The target is the bacterial nitrous oxide reductase accessory protein NosL.

Target sequence: MRALPSTTLNRLGRLALAPFCALLLMAGTSGAASKAASSAPPKEAKCPVCGMFVAKYPNWAASASYRDGSVTYFDGPKDLFAYYLNPKKFDPAKKRSDIVSLQVKDYYSLASIDATKAYFVTGSKVLGPMGKELVPFARQADAAGFSSDHQGRRVLRFPEVTLELLKTLE

Starting binder sequence: QERRVRLLGDGDGTMEYQGKTYPFYLFFFEDDPDDDRLYVLLMNDDEEYLFYYDDNGRLVLLAEERRRR

Co-folded model of the target and the binder:
Amino acid sequence: MRALPSTTLNRLGRLALAPFCALLLMAGTSGAASKAASSAPPKEAKCPVCGMFVAKYPNWAASASYRDGSVTYFDGPKDLFAYYLNPKKFDPAKKRSDIVSLQVKDYYSLASIDATKAYFVTGSKVLGPMGKELVPFARQADAAGFSSDHQGRRVLRFPEVTLELLKTLE
Amino acid sequence: QERRVRLLGDGDGTMEYQGKTYPFYLFFFEDDPDDDRLYVLLMNDDEEYLFYYDDNGRLVLLAEERRRR
């Protein structure tokens, strides 16, 4: 187990990473190693934030996967974050801490990527299914190039997305 | 006493905060079923900041520490 040398947490208790549960199991526990590429949203899936059928815009689809194997789908990163930052508003039966994965689509490659590792361009002229959007990229260089090409305002990481930011995309 | 956490993602991203670059770590505490908040730890060699998202989706600074050089 790798130690995180955090003196701030010594006063609040120490972080102990679960040694064999430390997300390293995501490759071994995904269970869908050979079939993970077919992750199109079900035709009947509705975004709990806006109510639209997600499969209508598959290139923008986002998702939250839960411990119990259930999946919530969104028609874009904006609605994924709106849900994630206040899940009781949209689905009070779900716990945020049961989420094991958040996925968005890379704008260029259309590959599903981990939202917690993505780069999001905000303020560009490119619109998603519900108007203004966070445009996701796996690679920083792609986000920077997109921002230059499409008059983006900022390149954000996952922790920089707040409800106040999302209000600017309404 | 150590508290059990579960990382969301694999914890190897970086972000800018107050003009500096920090690795960030996203996690939940697993030892309190009533706490479903996402915690954000920014940590480099010199300093660290611990936040969580409140019920209004705002980052709230919970603790910070600076190390002496």

All structures here are modelled rather than measured, so every effect on binding is a prediction.

The first mutant changes two binder loop residues, Asp35 to His and Asp36 to Trp. Asp35 grazes the target's Ser97, while Asp36 rests against its Lys95 and Arg96. Predicted affinity after these edits is greatly reduced. His35 makes only faint contact, Trp36 forms a backbone hydrogen bond with target Arg96, and the binder loses both Glu30's salt bridge to target Arg67 and Pro33's backbone hydrogen bond to target Lys95. Removing two negative charges beside a basic patch, and adding bulk, probably unsettles the loop, though neither edit can be blamed alone. The starting design remains the running best.

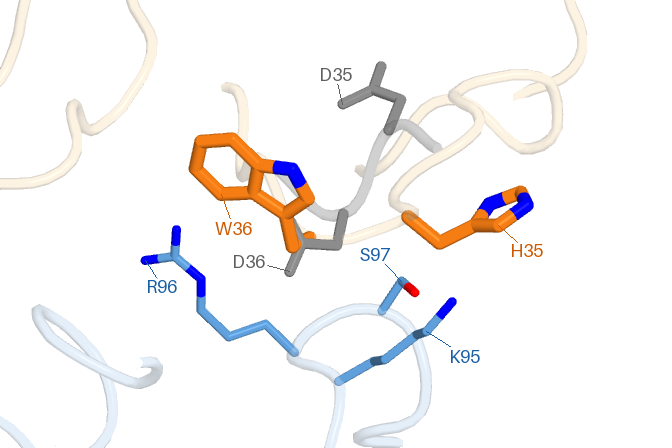
Asp35 to His and Asp36 to Trp, with old side chains in gray, new ones in orange, and target Lys95, Arg96 and Ser97 in blue. Each close-up shows one of several predicted models, with close polar atoms joined by dashes; only those that persist from model to model count as bonds in the text.

The next mutant pairs Val5 to Tyr with Leu62 to Ala. Val5 brushes target Leu15 and Ala16, and Leu62 leans on target Leu12. Swap these in and the binder is expected to bind much like the running best. Tyr5 lies against target Leu4 and Leu9 and hydrogen bonds to the backbone of Leu4, while Ala62 loses contact. Gain and loss may cancel, or both may matter little. Neither edit is kept.

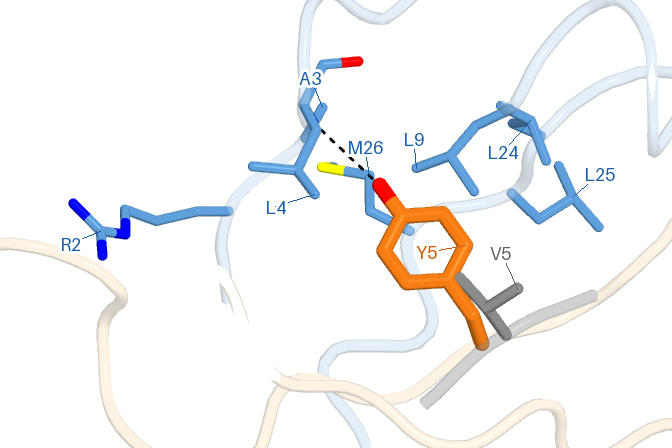
Val5 to Tyr, with target residues including Leu4 and Leu9.

The binder is next altered by Leu62 to Gln alone, replacing the side chain that meets target Leu12. Its modelled grip stays about as it was. Gln62 finds no steady partner, the binder shifts, and its Asp36 no longer rests against target Arg96. The hydrophobic contact at position 62 therefore appears dispensable, although leucine stays.

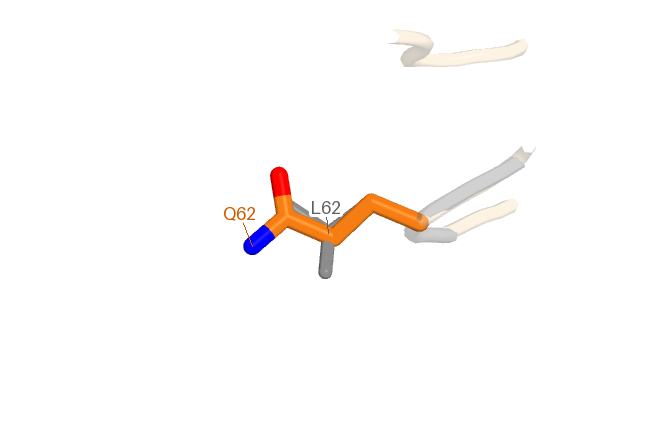
Leu62 to Gln, with the old binder overlaid on the new placement and no target residue near enough to draw.

Phe28 to His changes a ring on the binder's third strand that sits against target Arg96 and Ser97. The affinity prediction is an improvement over the running best. His28 keeps both contacts and adds a hydrogen bond to target Tyr84, while binder Asp36 gains a backbone hydrogen bond to target Arg96. Histidine probably suits this partly polar site because it remains a flat ring while offering nitrogens for hydrogen bonding. The edit is carried forward.

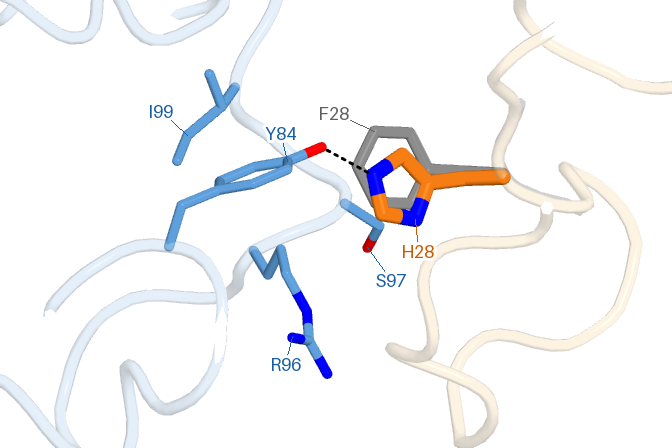
Phe28 to His, with target Tyr84, Arg96, Ser97 and Ile99.

Gly13 to Ser adds a side chain to a binder loop position that only skims target Arg157. If tested, this mutant is predicted to come out ahead of the running best. Ser13 hydrogen bonds to that arginine, and the binder resettles, bringing its Glu65 against target Arg11 while giving up some contact with target Leu9 and Pro159. A small hydroxyl partner for the arginine is a plausible cause, though the repositioning may contribute. Ser13 joins His28 in the running best.

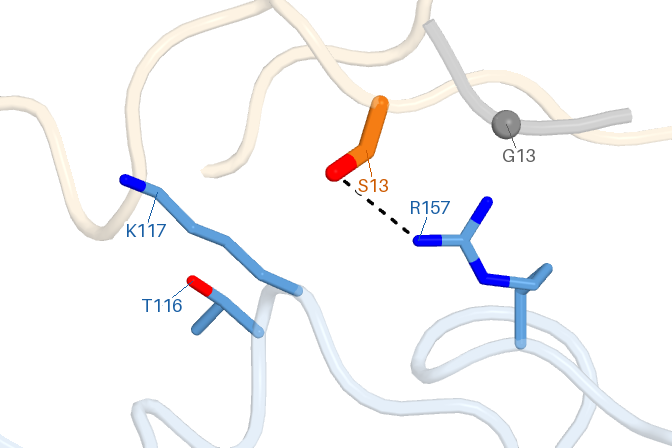
Gly13 to Ser, with target Thr116, Lys117 and Arg157.

Leu7 to Asn alters a residue on the binder's first strand that lightly meets target Leu17 and Cys21. Assessed for binding, this mutant is computed to bind less strongly than the running best. Asn7 merely brushes target Phe20. Such faint contacts do not explain the result, although asparagine's poor fit to strand geometry could play a part. Leu7 is retained.

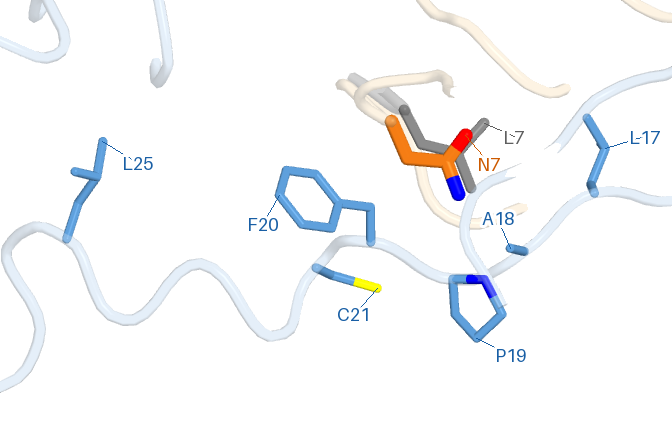
Leu7 to Asn, with target residues including Leu17, Phe20 and Cys21.

Gly9 to Ala and Phe24 to Tyr come together. Gly9, on the first strand, grazes target Asp114 and Thr116, while Phe24, on the third, lies against target Arg157 and Pro159. Predicted affinity after the pair is improved. Tyr24 preserves the ring contacts and adds hydrogen bonds to target Arg157 and the backbone of target Thr116, which Ala9 only brushes. The hydroxyl could help, as could a strand made less flexible by losing glycine, but this mutant cannot separate the two. Both edits are carried forward.

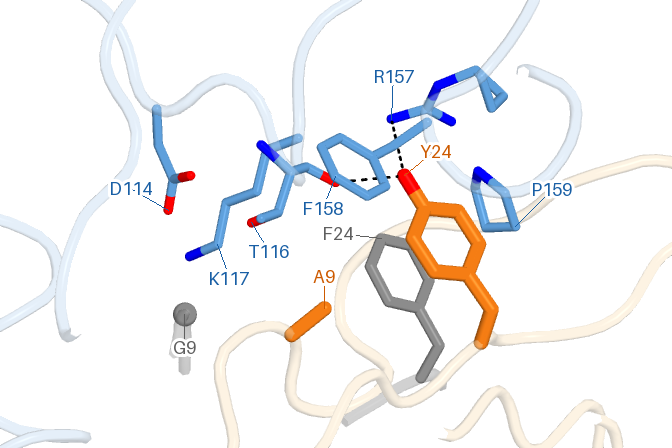
Gly9 to Ala and Phe24 to Tyr, with target residues including Asp114, Thr116, Arg157 and Pro159.

Another mutant combines Tyr53 to Trp with Glu64 to Lys. Tyr53 contacts target Leu85 and Thr162 and hydrogen bonds to the target backbone at Pro159 and Val161, while Glu64 skims target Thr8. Swap these in and the modelled binder ends up binding about like the running best. Trp53 spreads across target Phe81, Tyr84, Leu85, Phe158 and Pro159, and Lys64 stays peripheral. Tyr53's hydrogen bonds disappear, as do those from binder Tyr24 to target Arg157 and binder His28 to target Tyr84. Broader hydrophobic contact may simply offset the polar losses. Neither edit is kept.

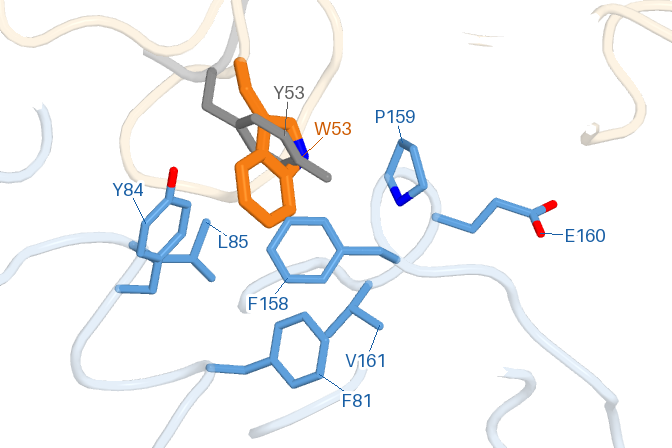
Tyr53 to Trp, with target residues including Phe81, Tyr84, Leu85, Phe158 and Pro159.

The binder is then altered by Glu48 to Gln, neutralizing a fifth-strand residue that nestles against target Ser6, Thr7 and Thr8 and hydrogen bonds to them. Its predicted grip is essentially unchanged. The binder shifts, Gln48 only grazes target Ala16 and Leu17, and contacts with target Leu4 and Leu9 fall away elsewhere. This suggests that the target's N-terminal stretch contributes less than its many contacts imply. Glu48 stays.

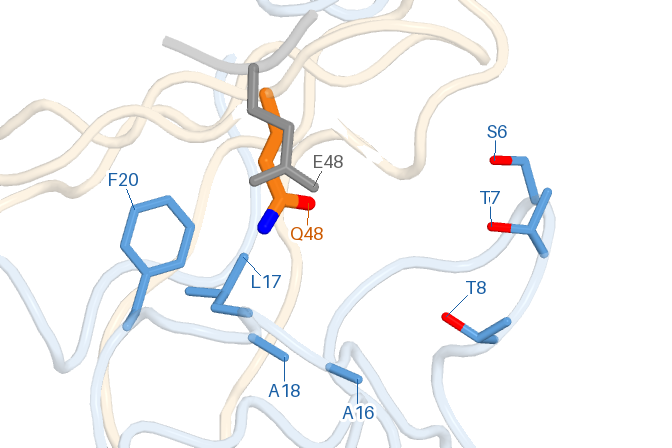
Glu48 to Gln, with target residues including Ser6, Thr7, Thr8, Ala16 and Leu17.

Glu48 to Ser shortens that same partner of target Ser6 through Thr8, and comes with Leu62 to Ala, at a position now only brushing target Leu12. The affinity prediction shows no real departure from the running best. In the shifted complex, Ser48 skims target Leu17, Ala62 has no steady contact, and binder Tyr24 loses its hydrogen bond to target Arg157. Both edited positions again look tolerant, and the running best stands.

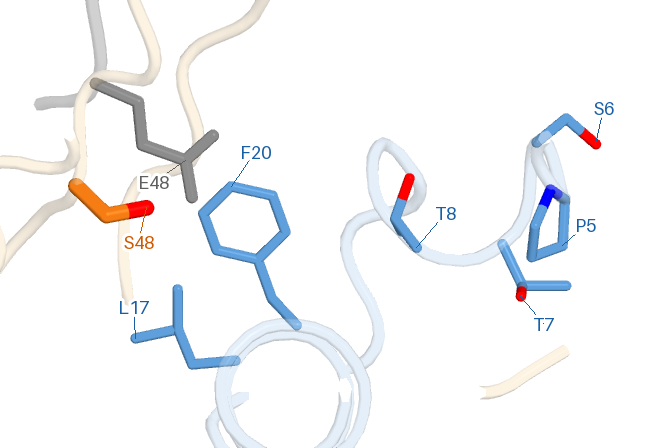
Glu48 to Ser, with target residues including Ser6, Thr7, Thr8 and Leu17.

Val5 to Phe enlarges a first-strand residue that now rests on target Leu15 and pairs backbone to backbone with target Ala16. If tested, it is expected to come out level with the running best. Phe5 reaches target Leu4, Leu15, Ala16 and Leu17, and its backbone pairs with target Ala18 instead. As with tyrosine earlier, a larger ring brings more contact without a predicted benefit, so valine seems sufficient and is retained.

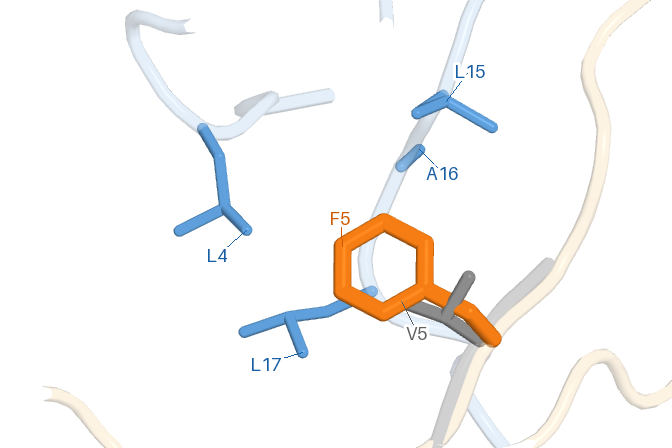
Val5 to Phe, with target Leu4, Leu15, Ala16 and Leu17.

Glu30 to Ser and Asp54 to Asn remove two acidic groups from the binder. Glu30 forms a salt bridge with target Arg67, and Asp54 lightly meets target Leu85. This mutant is computed to bind about as strongly as the running best. Ser30 has no steady partner, Asn54 remains marginal, and binder Arg6 loses its hydrogen bond to the backbone of target Ile99. Water often competes well with surface salt bridges, which may make this one expendable. Its loss alone is thus unlikely to explain the first mutant. Neither edit is kept.

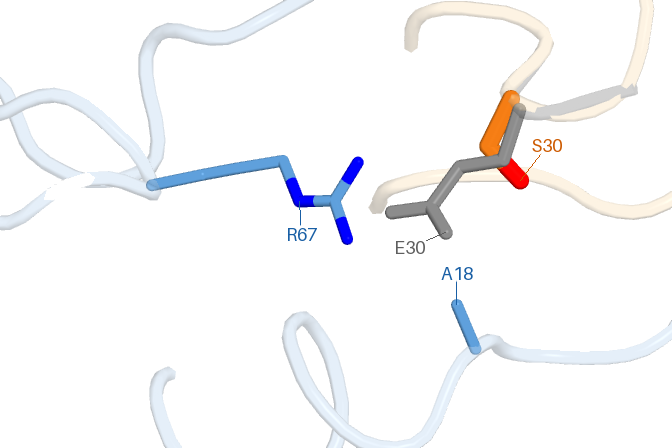
Glu30 to Ser, with target Ala18 and Arg67.

Ala63 to Val adds bulk on the binder's sixth strand, where alanine just reaches target Thr8. Predicted affinity after the edit is about unchanged. Val63 makes no lasting contact, and some contacts elsewhere with target Thr7, Leu9 and Thr162 lapse. The position probably lies too far out for a larger side chain to help, and Ala63 stays.

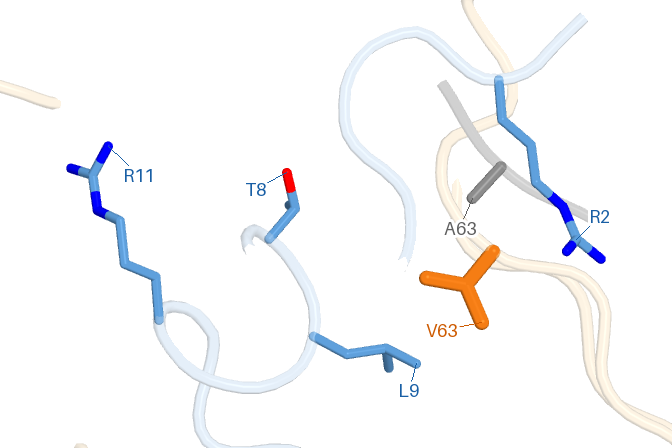
Ala63 to Val, with target Arg2, Thr8, Leu9 and Arg11.

Leu7 to Arg is paired with Asn56 to His. Leu7 now sits against target Leu17, while Asn56, in a loop, grazes target Leu163. Swap these in and the binder is predicted to bind much like the running best. Arg7 has no steady contact, His56 remains marginal, and the binder moves, its Asp36 trading a hydrogen bond to the backbone of target Arg96 for a salt bridge with that residue. Unless His56 compensates, the earlier predicted decline with Asn7 reflects something other than simply losing leucine. Neither edit is kept.

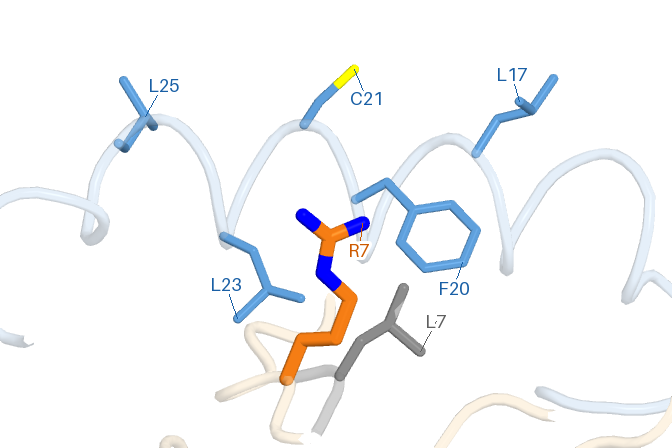
Leu7 to Arg, with target residues including Leu17, Phe20 and Cys21.

The binder is altered by Tyr24 to Phe, removing the hydroxyl that bonds to target Arg157 and the backbone of target Thr116. Its modelled grip stays about as it was. Phe24 loses those bonds but still lies against target Arg157 and Pro159. Because Ala9 is still present, this suggests that the earlier paired gain owed little to the hydroxyl and may owe more to Ala9, whose slight contact offers no explanation. Tyr24 remains in the running best.

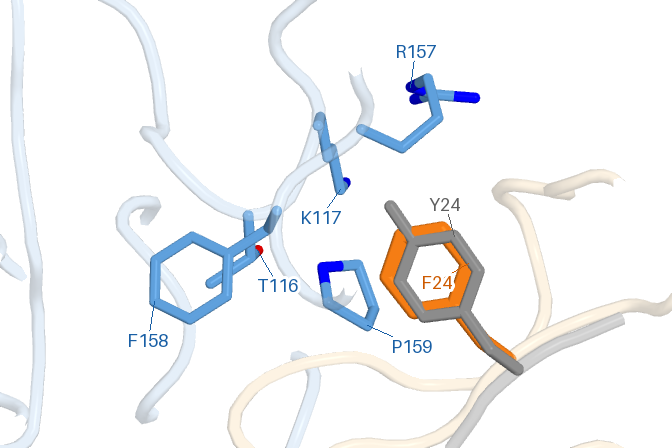
Tyr24 to Phe, with target residues including Thr116, Arg157 and Pro159.

Tyr24 to Glu replaces the whole ring that rests on target Arg157 and Pro159, along with its hydroxyl. The affinity prediction is a steep decline from the running best. Glu24 forms a salt bridge with the arginine, but the ring contacts vanish, and binder Arg6 loses its hydrogen bonds to the target backbone at Ser97 and Ile99. Since phenylalanine and tyrosine both serve here, the likely need is a flat aromatic surface, for which a complementary charge is no substitute. The edit is discarded.

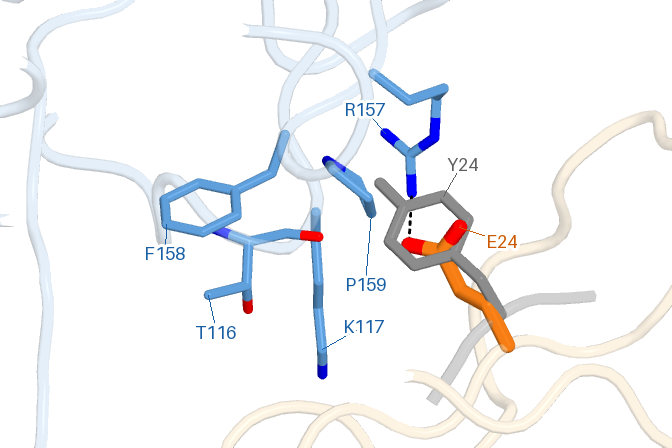
Tyr24 to Glu, with target residues including Thr116, Arg157 and Pro159.

Arg4 to Thr changes a first-strand residue in light contact with target Ala16, Ala18 and Pro19. If tested, it is predicted to come out level with the running best. Thr4 has no steady partner, and the binder shifts, shedding contacts with target Leu4 and Leu9. These N-terminal contacts again appear to count for little. Arg4 stays.

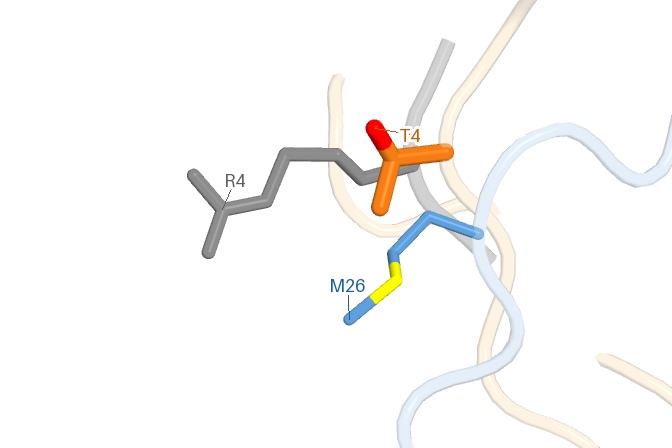
Arg4 to Thr, with the old binder overlaid on the new placement and target Met26 drawn.

Glu48 to Arg reverses the charge of the binder residue bonded to target Ser6, Thr7 and Thr8. The mutant is computed to bind about as strongly as the running best. Arg48 makes no lasting contact, and the repositioned binder again gives up contacts with target Leu4 and Leu9. With glutamine, serine and arginine all tolerated, the Glu48 network is probably not essential. The edit is not kept.

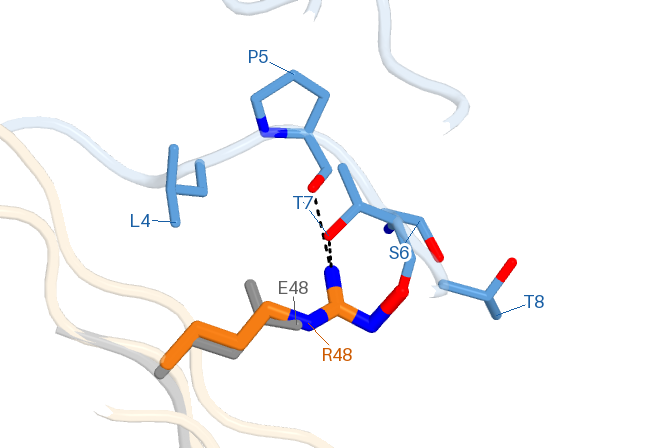
Glu48 to Arg, with the old binder overlaid on the new placement and target Leu4 through Thr8 drawn.

Glu64 to Asp shortens a sixth-strand side chain that only skims target Thr8. Predicted affinity after the edit is essentially unchanged. Asp64 has no steady contact, and binder Tyr53 loses touch with target Thr162. Like the earlier lysine, this result fits a peripheral position, and Glu64 stays.

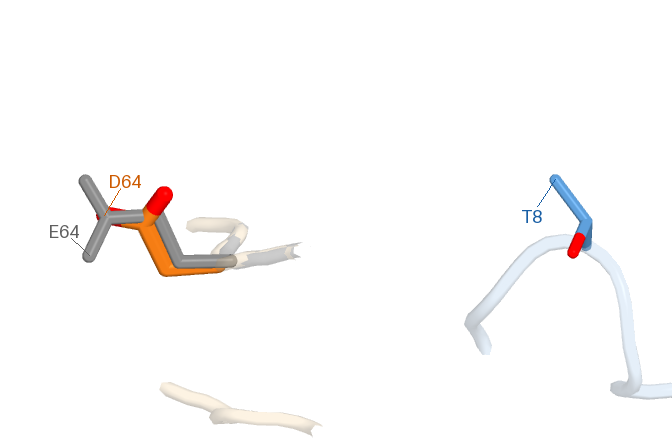
Glu64 to Asp, with target Thr8.

The overall best design carries Gly9 to Ala, Gly13 to Ser, Phe24 to Tyr and Phe28 to His. It is predicted to bind far better than the starting design, and its interface is modelled with confidence.

Final binder sequence: QERRVRLLADGDSTMEYQGKTYPYYLFHFEDDPDDDRLYVLLMNDDEEYLFYYDDNGRLVLLAEERRRR

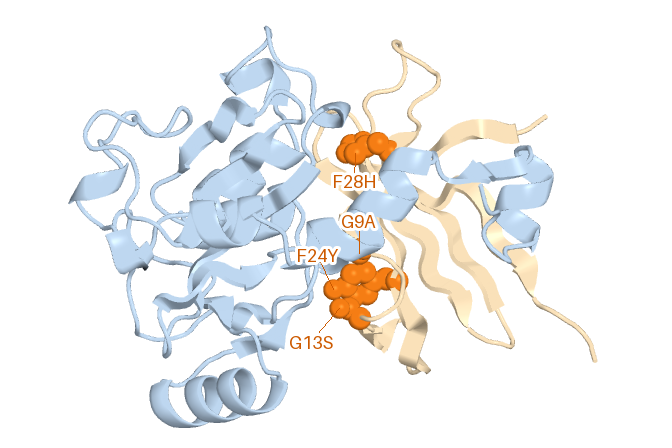
The whole final complex, with the target in pale blue, the binder in pale orange, and side chains that differ from the start as orange spheres.

The predictions favor a binder that engages two regions of NosL. Around target Arg157 and Pro159, they favor an aromatic ring at binder position 24, either tyrosine or phenylalanine, and a small hydrogen-bonding serine at 13, with alanine probably preferable to glycine at 9. Around target Tyr84 and Lys95 through Ser97, they favor histidine's polar ring at binder position 28 and retention of the aspartates at 35 and 36. Binder Met15, Leu26, Leu38 and Val40 supply hydrophobic contacts in these regions, though they are never varied, and position 53 accepts tyrosine or tryptophan.

The predictions argue against exchanging the ring at binder position 24 for an acid, replacing the two loop aspartates together with bulky rings, or putting asparagine at 7. They are largely indifferent to the edits tried at binder positions 4, 5, 48 and 62 through 64, which face the target's N-terminal stretch, and to losing the Glu30 salt bridge. What they reward is modest edits that preserve the central ring contacts and give nearby polar groups on the target a partner.